Interviewer: The target is the SOS mutagenesis protein UmuD from Acetobacter: MTTGYAGDRTTGFASPASDAIEGPIDLSEVLSLSKPNRYPVRVSGTSFSSRGVMNGDVLIADTVGAPASGRLVIASVSGQIILAELRNDHGRWLLISGDGSSQPLYVDPAKDVEIWGTVTALVRTEV

The starting minibinder is: GALKELEAAFERYAEVRKSKDEKERRRAVRNLLRAPRRYPREAYGADEEEKRAVYRLKLKMIDIMEVVDSFQ

Predicted structure:
Amino acid sequence: MTTGYAGDRTTGFASPASDAIEGPIDLSEVLSLSKPNRYPVRVSGTSFSSRGVMNGDVLIADTVGAPASGRLVIASVSGQIILAELRNDHGRWLLISGDGSSQPLYVDPAKDVEIWGTVTALVRTEV
Amino acid sequence: GALKELEAAFERYAEVRKSKDEKERRRAVRNLLRAPRRYPREAYGADEEEKRAVYRLKLKMIDIMEVVDSFQ
């Protein structure tokens, strides 16, 4: 029998000590929802399907971390809470829709265009 | 305190989020988005009951707070 392939474990076991030591995964800790700066929001729409975001998904936003170009952010545009991709455009932050359906907007808190937080996790409960 | 501010901002948003009064909605959203930044990090580890209250509030936010992915 050639065994050098498949992870064919003729012993067929995972180390019990390894499993026992790690214990159950605590999903609230993985998602960091217990932290004061982490907040869940529910997605309405499909513009970011290319990034794997679907209608009804729950996104976890980090409201204190520094934003970065290329990240998904939650922002406010004239009293509407929105999901956008953030882009650095020559030192200015620009909000971009996922499918090109909305005109890009520069971040400007004086005009009610303001970043709230950066998306750090996605939870999908109905697949 | 910061928890009371967060709770008040959420409740106000929940009240007005579908209102036709655009000025009320904009004010409520502004307050909702800014309240978390006032939540002191030092309180995070100091009061387990406050942490639980914030967690329960976040779970309620899932049902009320929606983000849209189209803007203009």

Designer: Every structure and binding outcome here is computed, not measured.

Interviewer: The first trial is L32D/I62T/F71W. Binder L32 grazes target I81 and W116, I62 rests on target P40 and V58, and F71 nestles among target residues including I82, L95 and L105. Does this variant enhance binding?

Designer: No, predicted binding falls sharply, and no reliable pose emerges. The mutations arrive together, so none can be singled out.

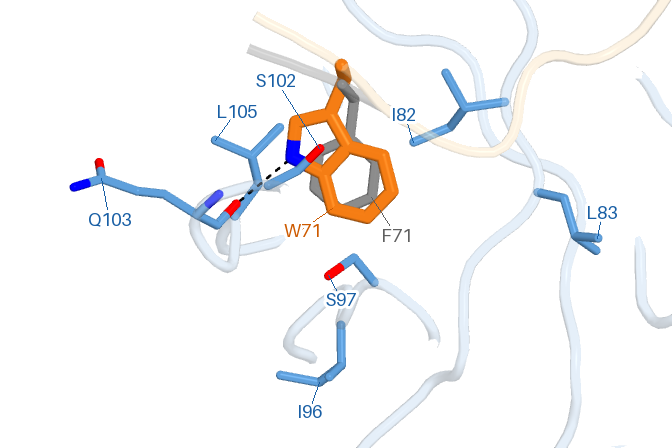
F71W near target I82, I96 and L105, with the old side chain gray, the new orange and target residues blue. Only one of the repeated predictions is pictured each time, with dashes for its possible hydrogen bonds; the text counts only contacts that most of the models share.

Interviewer: L32Y alone changes that helix 2 leucine at the edge of target I81 and W116. Is it a stronger binder than the parent, or a weaker one?

Designer: A weaker one, as modelled. Tyrosine finds no lasting contact, and binder R37 loses its salt bridge to target E114. The larger ring may shift the helix.

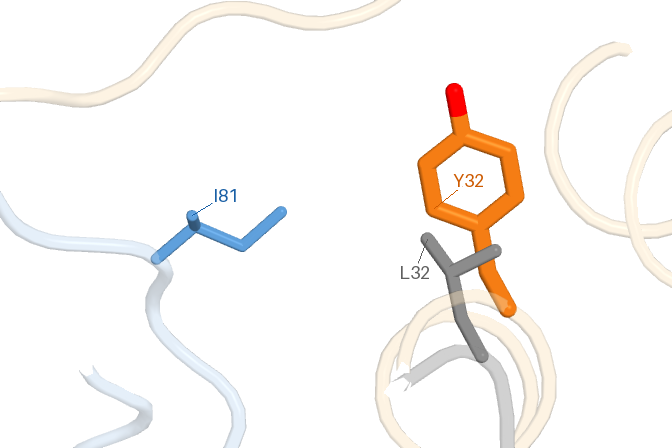
L32Y beside target I81.

Interviewer: Would L32R, at the same lightly touching position, disrupt binding?

Designer: Yes, severely in the prediction, leaving no trustworthy pose. Leucine's sparse contacts don't explain this, though its size and nonpolar character may support the binder's fold.

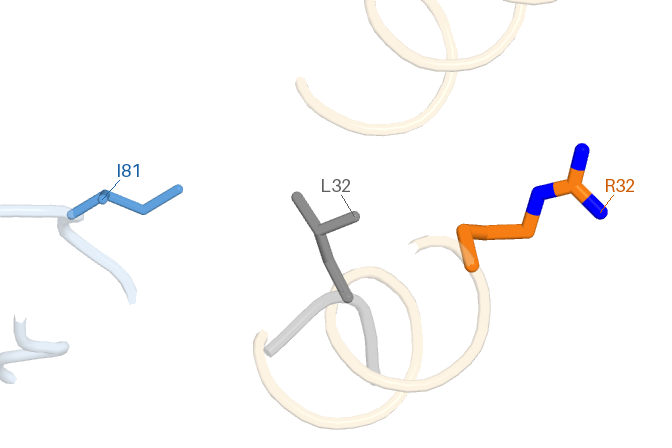
L32R overlaid on the parent's pose, beside target I81.

Interviewer: Binder loop residue D69 hydrogen-bonds to target T46 and S47 and touches G45, F48 and L83. Is D69Y harmful or helpful?

Designer: Harmful, by prediction. Tyrosine keeps only the contact with target L83, and is probably too bulky to sit against that target loop.

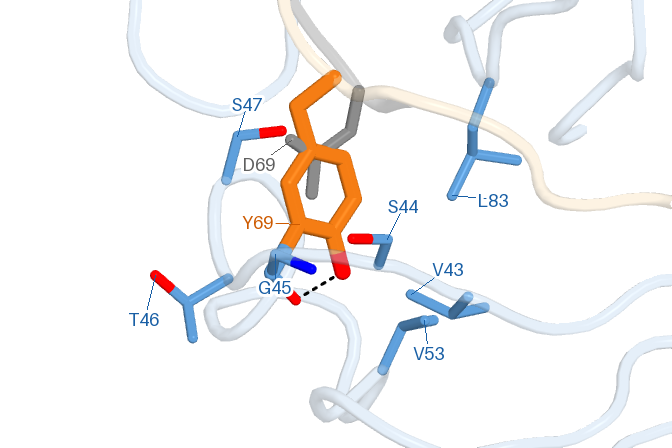
D69Y near target T46, S47 and L83.

Interviewer: Binder K58, on helix 3, hydrogen-bonds to the target backbone at L33, K35 and R38. Is K58D an improvement?

Designer: No, it's a predicted step backward. Aspartate touches only target P40. Backbone carbonyls welcome lysine's long, positive hydrogen-bond donor, which a short acid presumably cannot replace.

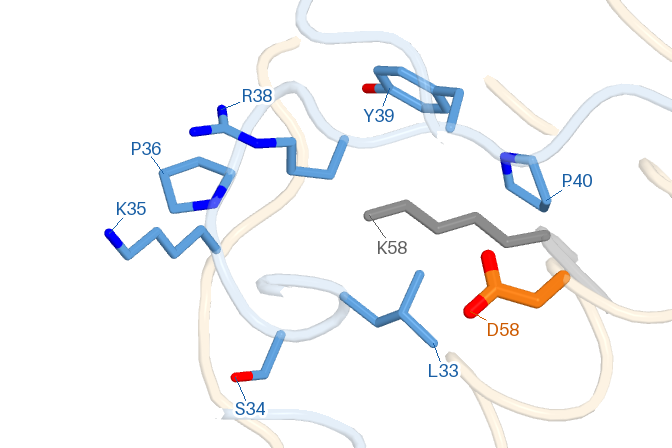
K58D near target L33, K35, R38 and P40.

Interviewer: F71A removes the binder ring lying among target V77, I82, L95 and L105. Does it enhance binding?

Designer: No, it reduces predicted binding. Alanine merely brushes target I82 and S102, probably leaving this largely hydrophobic pocket unfilled.

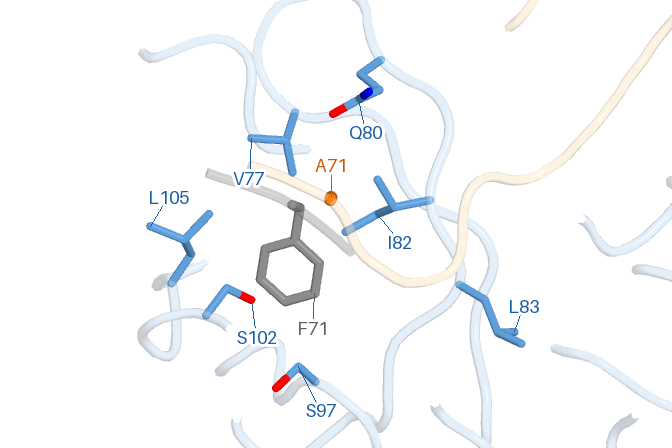
F71A among target V77, I82, S102 and L105.

Interviewer: Binder I62, on helix 3, meets target P40 and V58, and its backbone bonds to target R42. Is the I62E variant stronger or weaker?

Designer: Weaker, as computed, despite keeping that packing and forming a salt bridge with target R42. The charge pair may not repay the cost of placing an acid against nonpolar residues.

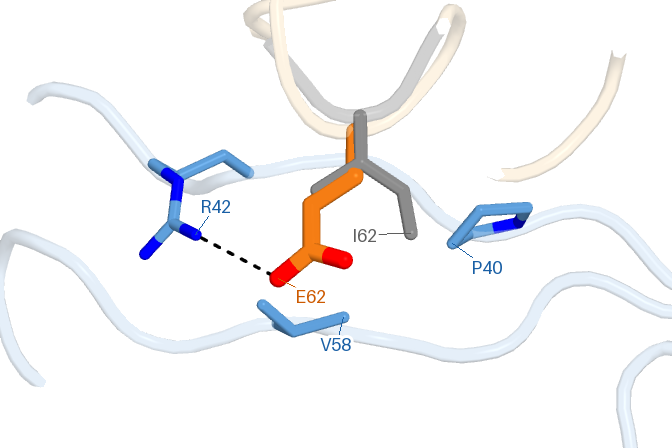
I62E with target P40, R42 and V58.

Interviewer: Binder loop residue V67 lies against target V41, V43, I74, I81 and I82, pairing backbones with R42 and S44. Would V67W disrupt binding?

Designer: Yes, modelled binding suffers. Tryptophan contacts target R42, I81 and I82, but the backbone pairing goes, as do backbone bonds from binder I62 and M65 to R42. Its bulk likely pries the loop away.

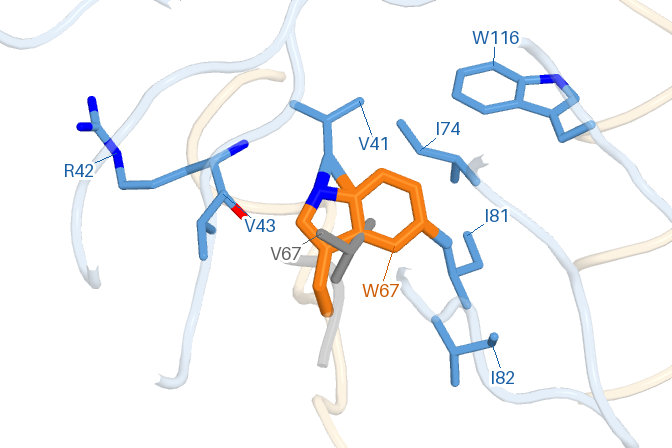
V67W among target V41, R42, V43 and I74.

Interviewer: Binder R26, on helix 2, touches target S78 and G79 and forms a salt bridge with D112. Is R26Q harmful or helpful?

Designer: Neither; the prediction is roughly neutral, so the parent stays. Glutamine keeps the packing and hydrogen-bonds to the target S78 backbone, perhaps offsetting the lost bridge.

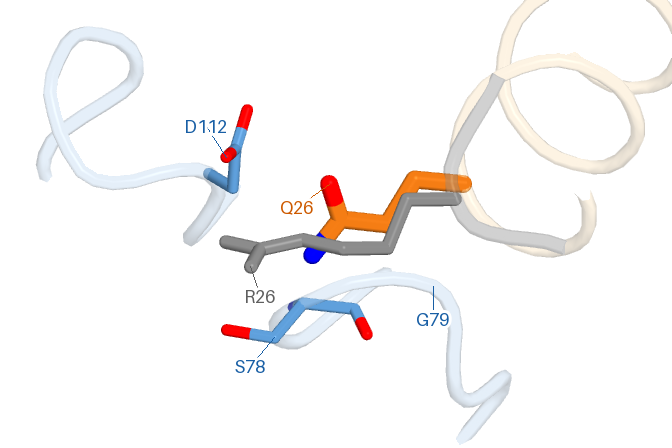
R26Q with target S78, G79 and D112.

Interviewer: On the same helix, binder R37 pairs with target E114 and bonds to the I115 and W116 backbone. Is R37K an improvement?

Designer: No, it's predicted to be on par, and isn't kept. Lysine bonds to the target T63 backbone instead, suggesting this position has alternative partners.

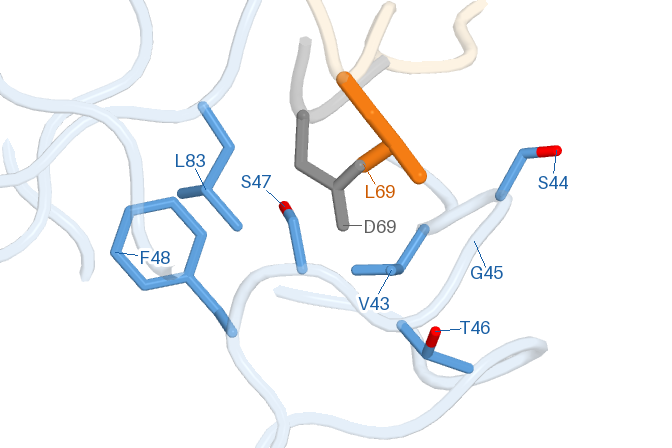
R37K near target T63, E114, I115 and W116.

Interviewer: Binder V29, also on helix 2, leans on target G79 and I81. Does V29T enhance binding?

Designer: Yes, it enhances predicted binding, and this variant becomes the parent. Threonine retains both contacts and hydrogen-bonds to the target G79 backbone. Adding a hydroxyl within valine's shape plausibly explains the gain, although binder I62 and M65 lose backbone bonds to target R42.

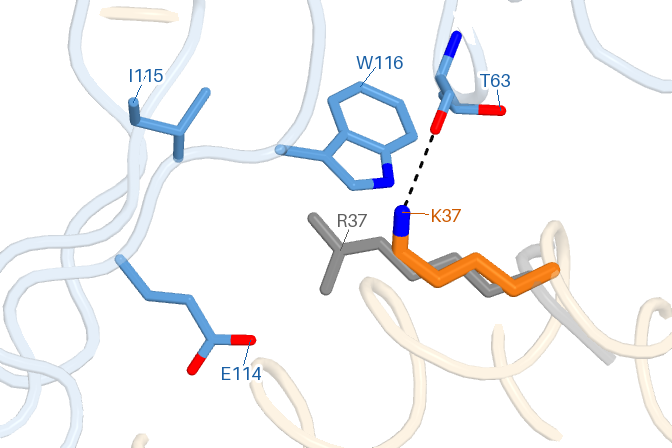

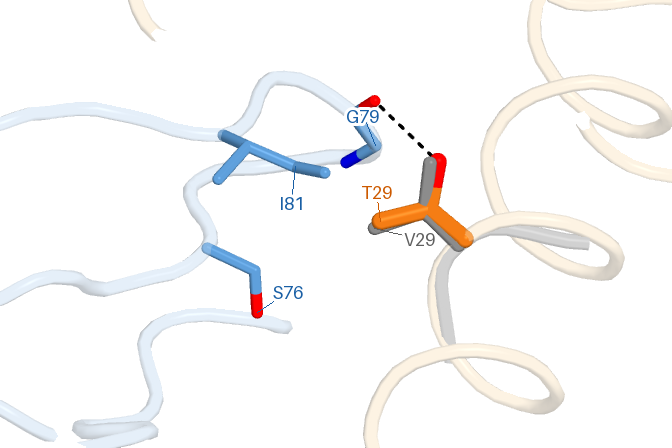

Interviewer: Binder L33, a helical turn along, touches target I81 and W116, with a backbone bond to the latter. Does L33R make a stronger binder or a weaker one?

Designer: A stronger one, as modelled, so it joins V29T in the parent. Arginine lies against target T63 and W116 and bonds to both backbones. Its long stem probably preserves packing while its tip reaches polar partners.

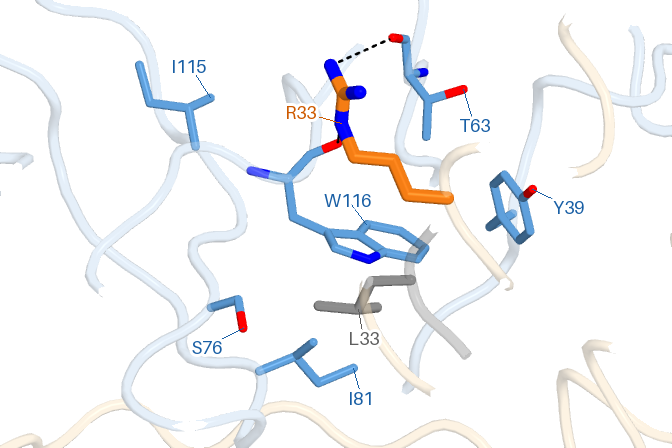
L33R near target T63, I81 and W116.

Interviewer: P36L/V67A/D69G changes a helix 2 proline touching target P36, N37 and Y39, the valine by target V41 and I74, and the aspartate bonded to target T46 and S47. Would it disrupt binding?

Designer: No, predicted binding improves, and all three carry forward. Binder L36 rests on target Y39 and W116, with a backbone bond to Y39. Binder A67 keeps the backbone pairing with target R42 and S44, while G69 only skims the surface. Leucine may suit the aromatic patch and small residues may ease the loop's fit, but no mutation can claim the credit alone.

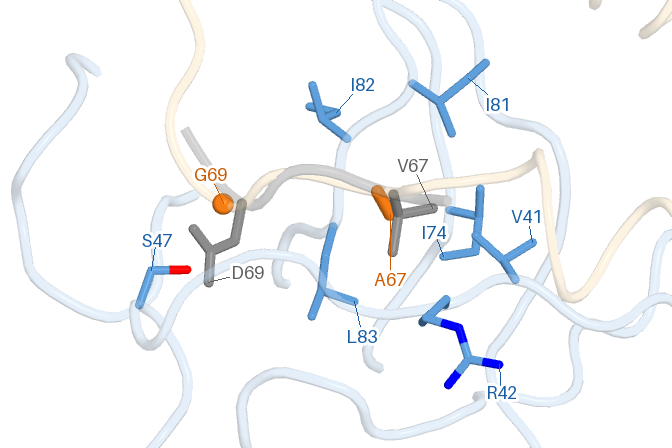
V67A/D69G near target R42, S47, I81 and L83.

Interviewer: Is L36I, changing that new leucine against target Y39 and W116, harmful or helpful?

Designer: Neither; it computes as roughly neutral, and leucine stays. Isoleucine touches both rings plus target T63, without the backbone bond. Either side chain seems able to cover this patch.

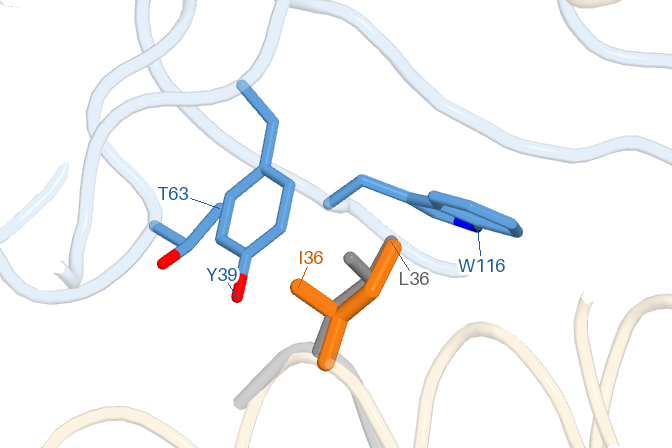
L36I with target Y39, T63 and W116.

Interviewer: Binder M61, on helix 3, lies across target Y39 and P40. Does M61A enhance binding?

Designer: No, expected binding drops. Alanine reaches only target P40. Binder F10 now touches target Y39, but apparently cannot make up for methionine's long nonpolar chain.

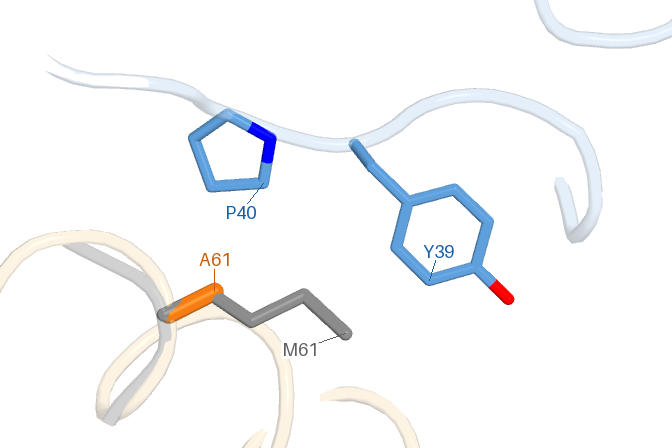
M61A beside target Y39 and P40.

Interviewer: Which design is best overall?

Designer: V29T/L33R/P36L/V67A/D69G, predicted to bind far better than the start, with a confidently modelled interface: GALKELEAAFERYAEVRKSKDEKERRRATRNLRRALRRYPREAYGADEEEKRAVYRLKLKMIDIMEAVGSFQ

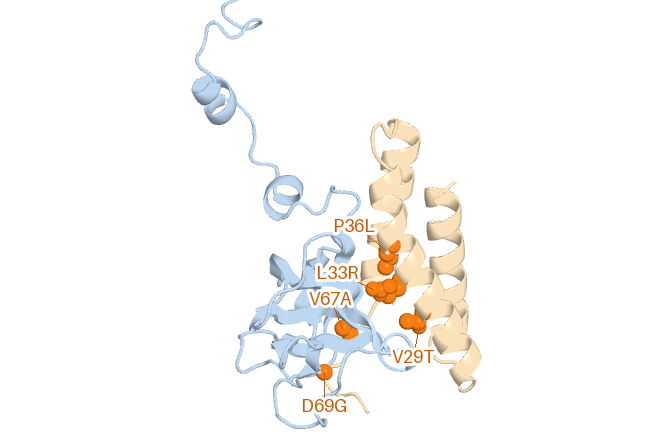
The final complex, with the target pale blue, the binder pale orange and changed side chains as orange spheres.

Interviewer: What does this target want from a binder?

Designer: The predictions favor nonpolar binder side chains on its hydrophobic patches: F71 in the pocket around target I82 and L105, M61 and I62 around target P40, and leucine or isoleucine at 36 against target Y39 and W116. They also favor hydrogen-bond donors that reach the target backbone, namely binder T29, R33 and K58, and a small residue at 67 that permits backbone pairing. Binder positions 26 and 37 tolerate the polar swaps tried.

They disfavor acids at binder 58 and 62, trimming 61 or 71 to alanine, tyrosine or arginine in place of L32, and bulky replacements at 67 or 69.